# Recognition of Megamonas TrbA by an antibody Fv

Target, the conjugal transfer protein TrbA from Megamonas: MTIKYNICEKRHEKKMTQKQLAMRAGISTAMVSFIENDKRQPTFLVIASIAKALNVKLDELVEIKDNYHYFRQ

Starting Fv: VH: EVQLQQSGAELVRAGSSVKMSCKASGYTSTEYYMNWVKQRPGQGLEWIGYIYVKFVLTKYNEKFKGKTTLTVDKSSSTAYMQLRSLTSEDSAVYFCARDAYTEDTYYMAYWGQGTTLTVSS VL: DISMTQGTSSLSARLGDRVTISCRASQDIDLYLNWYQQKPDGTVSLLIYYASRLGSGVPSRFSGSGSGTDYSLTISTLEQEDIATYFCQQNKQLPETFGGGTKLEIK

Folding the sequences together gives this model.
């Protein structure tokens, strides 16, 4: 199971540069680039900060590639 | 250098639709925005929307939602704008404009020559 | 929406004059301001981007300045080919919006 983050597409929908997104999310431009190019998996705080900076819901950014399952408690 | 060639002037009847084109020449990637801008006679410029070619992502000024459809043919490097349910308010010159960018911002660096649309009753 | 106001719709000046065209945004646009020139034949071209950066091939007599809500385009020495209409445009947020334009004429 892998998680894809649709950051690049959402960023372009908002017409932001990687630098603009990074500044608004409080992270480095390199971090935005690494996440967009699947070089790094973000922490939950990082992805939440990006969602807030883009003004989108978290579920618009996160896509589970293999299966979508809820954890049972 | 990027050059944008727009389709010729159109004279159309009210109530119909029109589709105009903007062909890019020069070596270009698909990683760019093509904007469309309206100018009514004797008036200023009004941003209609853009299409980001790589992902075929469209964004419209709310004023033009429902009136306008933006599309692109990547293989021919041609962007299209369709206007529907034409009225006299749609008579204008329409420009395509391609962004250039830096790490800081985007800007409309390349402009087509404009397509004049005249809507008759 | 951010509205852009160019306080002067028409401006007359003599060849060789220093000309300043102003533009005001309804809210802080943080240097996300571009200037465009529309020649009398209708052709539009970029002059300035990011408030003060010169577009490619644009003569050095053009300059941009400003911050916050207030921006200016300056032509240091007016030439005949500078007869045109000048538009500011903000790209801080969507929808992108233009000023009403300032038509520059030679006395």

The site comprised helical residues from Cys8 to Lys14, a loop of Lys15, Met16 and Thr17, and the helical Lys19 and Gln20. Antibody residues are marked HC (heavy chain) or LC (light chain) and numbered sequentially along each chain; unmarked residues belong to the target. The parent sequence means the best design at that point. All structures and binding changes were computed, and none was measured.

## 1. HC T105G + LC K92D

HC T105G + LC K92D probably enhanced recognition, per the model, and was carried forward. Glycine in CDR-H3 only grazed Thr17 and Gln20, as threonine had, and LC position 92 made no lasting contact before or after. Any benefit was presumably indirect: HC Asn35 gained a hydrogen bond to Lys15, HC Phe55 packed against His12, and HC Tyr101 against Thr17.

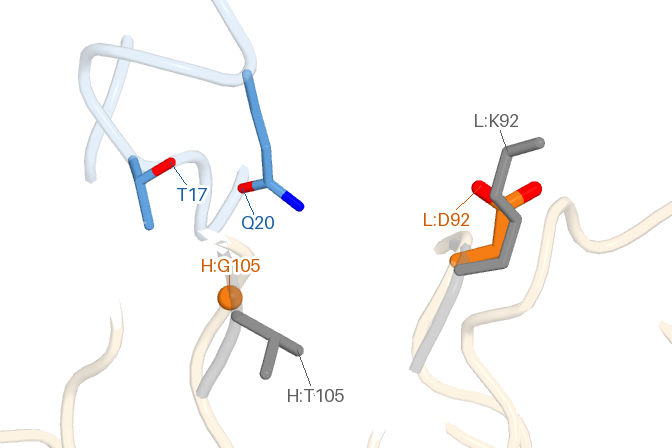
HC T105G + LC K92D with Thr17 and Gln20, showing old side chains in gray, new ones in orange and target residues in blue. Only one of the repeated predictions is pictured each time, with dashes for its possible hydrogen bonds; some don't hold up in repeat predictions, and the text doesn't count them.

## 2. HC Y50W + HC G105T

HC Y50W + HC G105T gave a better predicted binder, which became the parent sequence. In CDR-H2, tryptophan traded tyrosine's hydrogen bonds to the His12 and Glu13 backbone for packing against Glu13, while still covering Lys15. The broader ring may have suited the aliphatic stems of these side chains, though the edits were not separated. The restored threonine merely brushed Thr17.

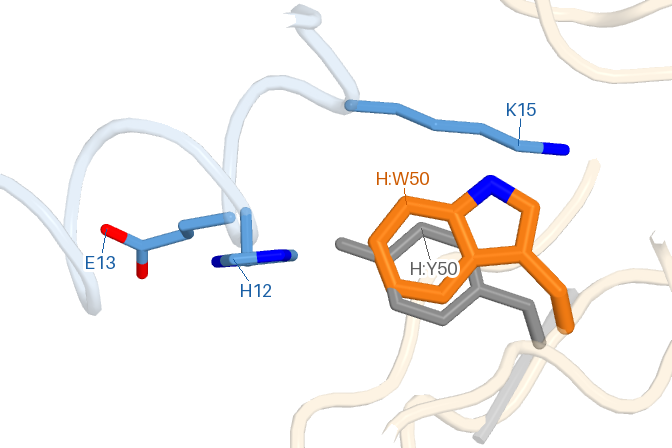
HC Y50W with His12, Glu13 and Lys15.

## 3. HC Y33T + HC Y106L

HC Y33T + HC Y106L was expected to worsen binding greatly, and no reliable pose emerged. In the parent sequence, both tyrosines had packed against Lys15 and hydrogen-bonded to the target backbone, HC Tyr33 at His12 and HC Tyr106 at Met16. The smaller replacements probably could not combine such reach and surface.

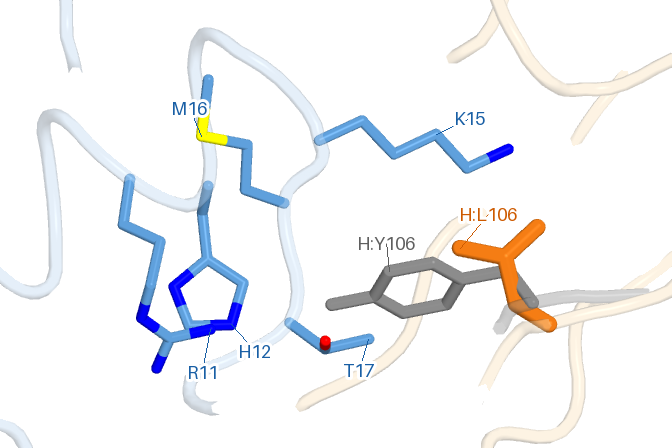
HC Y106L laid onto the earlier pose, with His12, Lys15, Met16 and Thr17.

## 4. HC Y33S + HC E103W

With HC Y33S + HC E103W, predicted affinity trailed far behind that of the parent sequence. The model could not place the antibody with confidence. Serine lacked the ring that had covered His12 and Lys15, and tryptophan could not replace the salt bridge from HC Glu103 to Lys19. Either loss may have mattered.

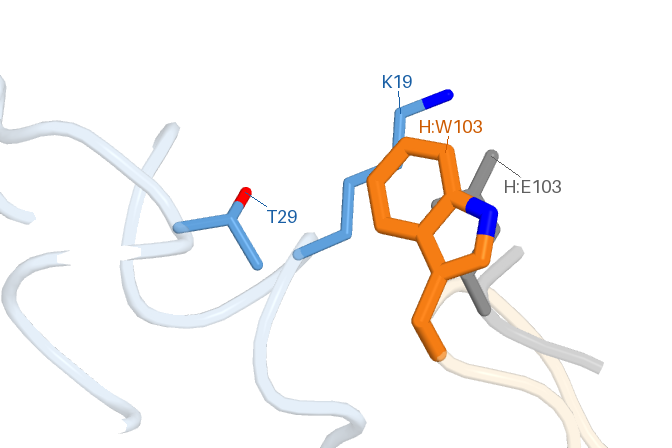
HC E103W with Lys19 and Thr29.

## 5. HC W50Y + HC E103D

HC W50Y + HC E103D was modelled as much looser than the parent sequence. Tyrosine recovered its hydrogen bond to the Glu13 backbone but gave up packing on that residue. Aspartate, one methylene shorter than glutamate, still touched Thr17 and Lys19 but formed no salt bridge. Conserving chemical class did not conserve the contacts.

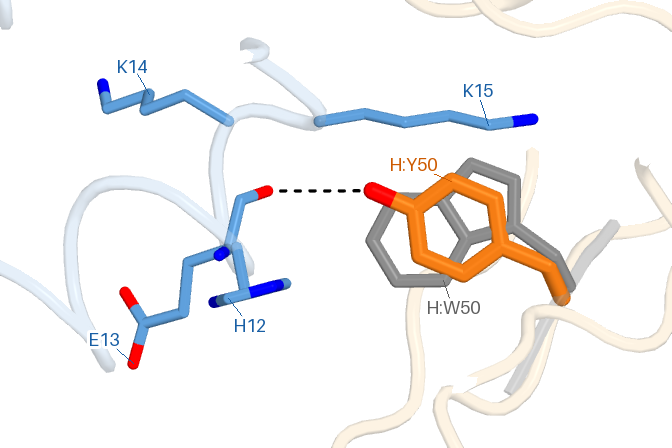
HC W50Y with His12, Glu13, Lys14 and Lys15.

## 6. HC F55R + LC Y32W

HC F55R + LC Y32W sharply weakened predicted affinity. Phenylalanine had lain across Cys8, Glu9 and His12, whereas arginine scarcely reached Glu9 despite their opposite charges. Neighbouring HC Tyr52 and HC Leu57 also lost contacts on this helix. In CDR-L1, tryptophan packed against Gln20 and Met23 but forfeited tyrosine's hydrogen bond to Gln20.

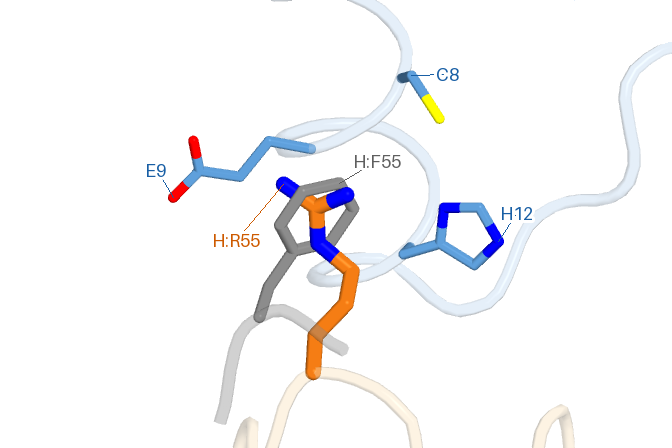
HC F55R with Cys8, Glu9 and His12.

## 7. HC Y52Q + HC T105I

According to the model, HC Y52Q + HC T105I severely impaired recognition, leaving no dependable pose. HC Tyr52 had both packed against His12 and hydrogen-bonded to it; glutamine offered polar groups but no ring. HC Thr105 had been peripheral, although added bulk there could also have contributed.

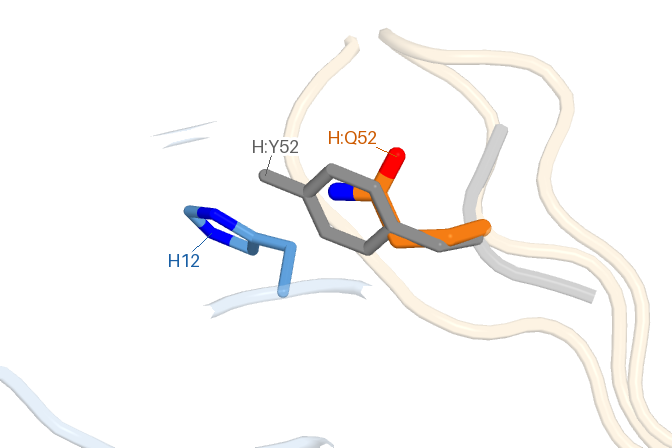
HC Y52Q with His12.

## 8. HC T102N + HC Y106L

HC T102N + HC Y106L made a far worse predicted binder. Asparagine skimmed Thr17 just as threonine had. Leucine kept the packing on Lys15 but lost tyrosine's contacts with Met16 and Thr17, suggesting that hydrophobicity alone was insufficient along this loop.

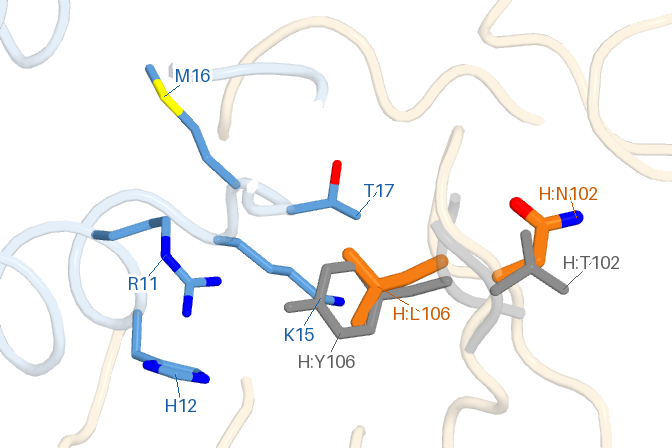
HC T102N + HC Y106L with Lys15, Met16 and Thr17.

## 9. HC T105N + HC Y106V

HC T105N + HC Y106V was also expected to worsen binding substantially. Asparagine stayed marginal, and valine packed only against Lys15. HC Leu57 lost its hold on His12 and Glu13, and HC Asp104 its salt bridge to Lys19. A new salt bridge from LC Asp92 to Arg24 evidently did not compensate.

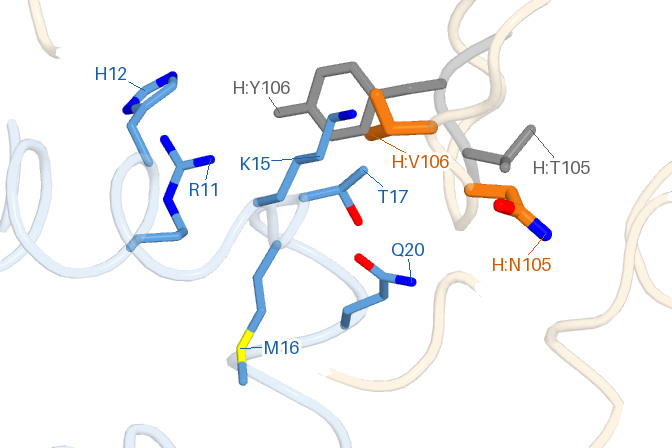
HC T105N + HC Y106V with Lys15, Met16, Thr17 and Gln20.

## 10. HC L57F + HC D104Q

The computed affinity conferred by HC L57F + HC D104Q fell well below that of the parent sequence. Phenylalanine retained leucine's packing on Glu9 and Glu13 but missed His12, perhaps because the flat ring fitted less well. Neutral glutamine preserved the main-chain hydrogen bond to Gln20 but could not form aspartate's salt bridge to Lys19.

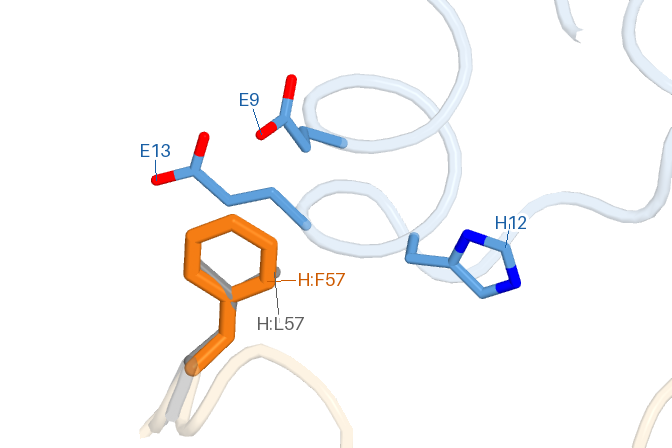
HC L57F with Glu9, His12 and Glu13.

## 11. HC W50V + HC Y106V

HC W50V + HC Y106V was predicted to bind far more loosely. Valine at HC position 50 reached Lys15 but not Glu13, and at HC position 106 it hardly met the loop. Shrinking both rings probably left Lys15 poorly enclosed. HC Lys59 also came close to the like-charged Lys14.

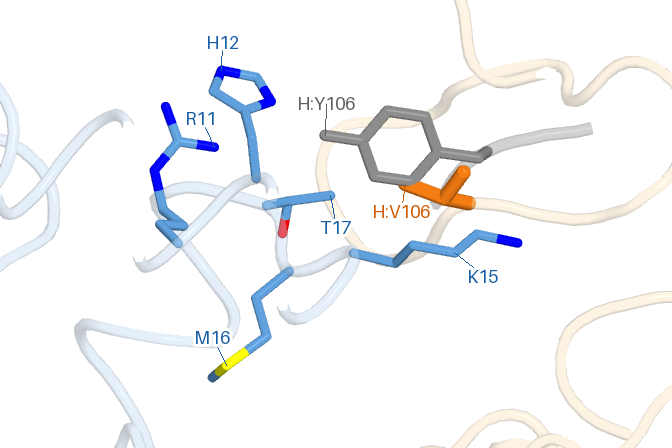
HC Y106V with Lys15, Met16 and Thr17.

## 12. HC Y52S + HC L57E

HC Y52S + HC L57E greatly reduced modelled affinity. Serine made no persistent contact, and glutamate only brushed Glu13, plausibly repelled by the acidic patch that leucine had covered. The pose shifted, and HC Tyr33, HC Trp50 and HC Phe55 each lost packing along the helix.

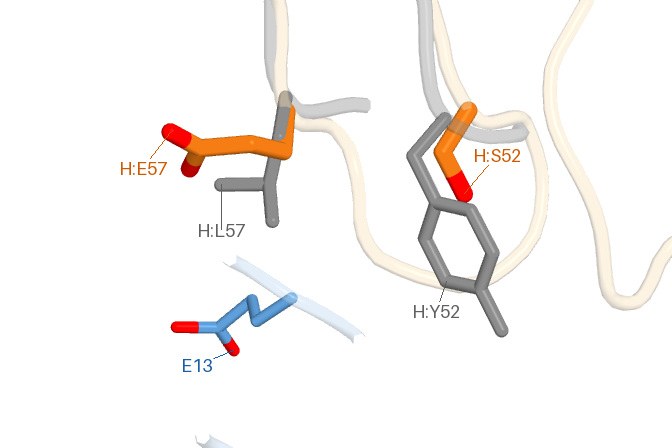
HC Y52S + HC L57E with Glu13, the old binder laid onto the new pose.

## 13. HC D99G + LC Y32R

In the model, HC D99G + LC Y32R strongly impaired recognition, and no credible pose was found. Glycine removed the carboxylate that had paired with Lys15. Arginine replaced the ring that had held Gln20 and added positive charge against an already basic site. Their separate effects remained unknown.

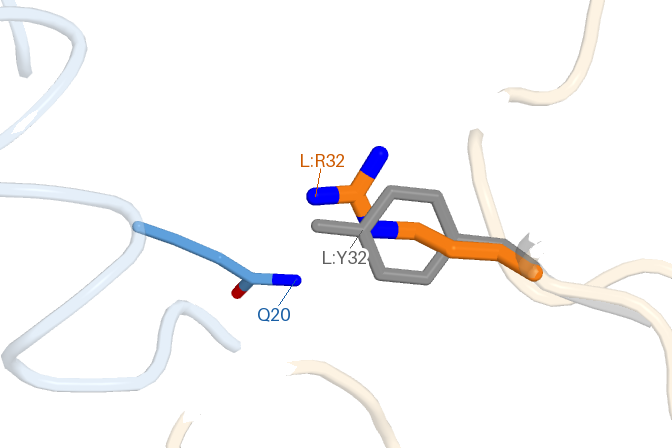
LC Y32R laid onto the earlier pose, with Gln20.

## 14. HC Y52S + HC D104H

HC Y52S + HC D104H yielded a much poorer predicted binder. Serine again failed to engage His12, while HC Tyr33 and HC Phe55 lost packing nearby. Histidine hydrogen-bonded to Lys19 and packed against it, but gave up aspartate's salt bridge, and its main chain bonded to Thr17 instead of Gln20.

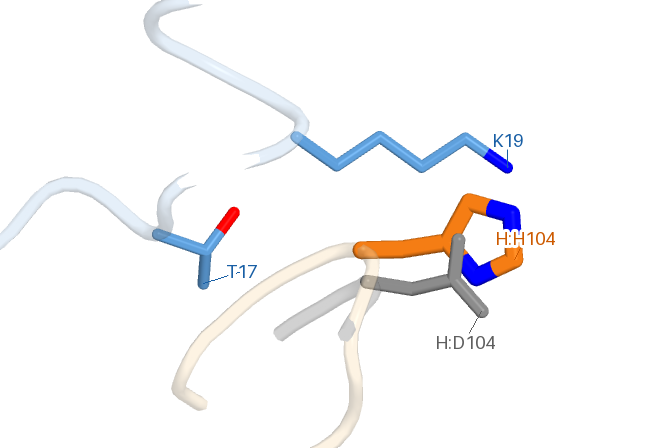
HC D104H with Thr17 and Lys19.

## 15. HC Y101K + LC L94F

HC Y101K + LC L94F was expected to improve binding and was retained. Neither original residue had made a lasting contact in the parent sequence. Lysine in CDR-H3 now packed against Thr17, and phenylalanine in CDR-L3 joined the rings around Lys15. The gain plausibly came from added packing, though it could not be assigned to either edit.

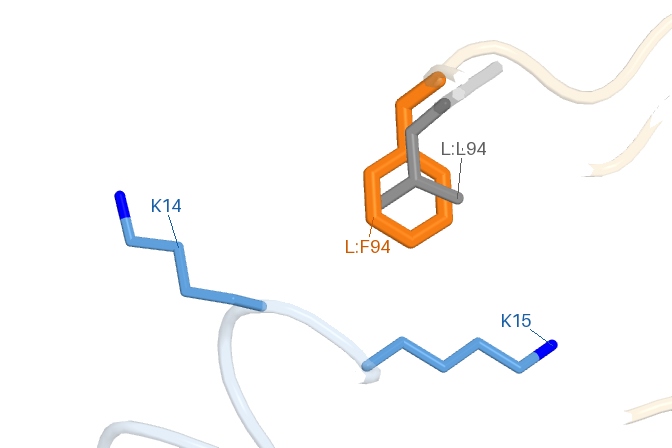
LC L94F with Lys14 and Lys15.

## The resulting complex

Design 15 was the best overall, differing from the start by HC Y50W + HC Y101K + LC K92D + LC L94F. Its predicted binding was far better than that of the starting Fv, with moderate confidence in the interface.

Final Fv: VH: EVQLQQSGAELVRAGSSVKMSCKASGYTSTEYYMNWVKQRPGQGLEWIGWIYVKFVLTKYNEKFKGKTTLTVDKSSSTAYMQLRSLTSEDSAVYFCARDAKTEDTYYMAYWGQGTTLTVSS VL: DISMTQGTSSLSARLGDRVTISCRASQDIDLYLNWYQQKPDGTVSLLIYYASRLGSGVPSRFSGSGSGTDYSLTISTLEQEDIATYFCQQNDQFPETFGGGTKLEIK

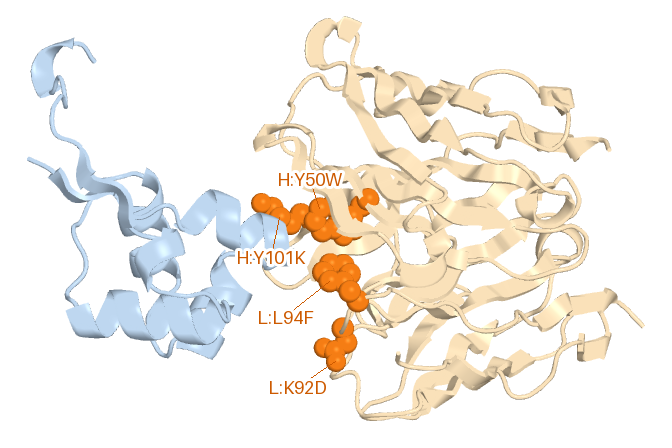
The final complex, with the target in pale blue, the binder in pale orange and side chains that differ from the start as orange spheres.

## What the predictions favored

Because edits came in pairs, these preferences are inferences. The predictions favored surrounding Lys15 with aromatic rings (HC Tyr33, HC Trp50, HC Tyr106 and LC Phe94) and pairing its charge with carboxylates (HC Asp99 and LC Glu96).

On the helix bearing Glu9, His12 and Glu13, they favored HC Tyr52 for combined packing and hydrogen bonding, flanked by nonpolar HC Phe55 and HC Leu57. Beyond the loop, they favored HC Lys101 against Thr17, acidic HC Glu103 and HC Asp104 beside Lys19, and LC Tyr32 on Gln20. Of the acids beside Lys19, only HC Asp104 kept its salt bridge in the final model.

The predictions argued against shrinking the contacting aromatics, placing charges at HC positions 55 or 57, and removing the acids that faced the target's lysines. Design 15 instead left these residues in place and added packing from positions that had been idle.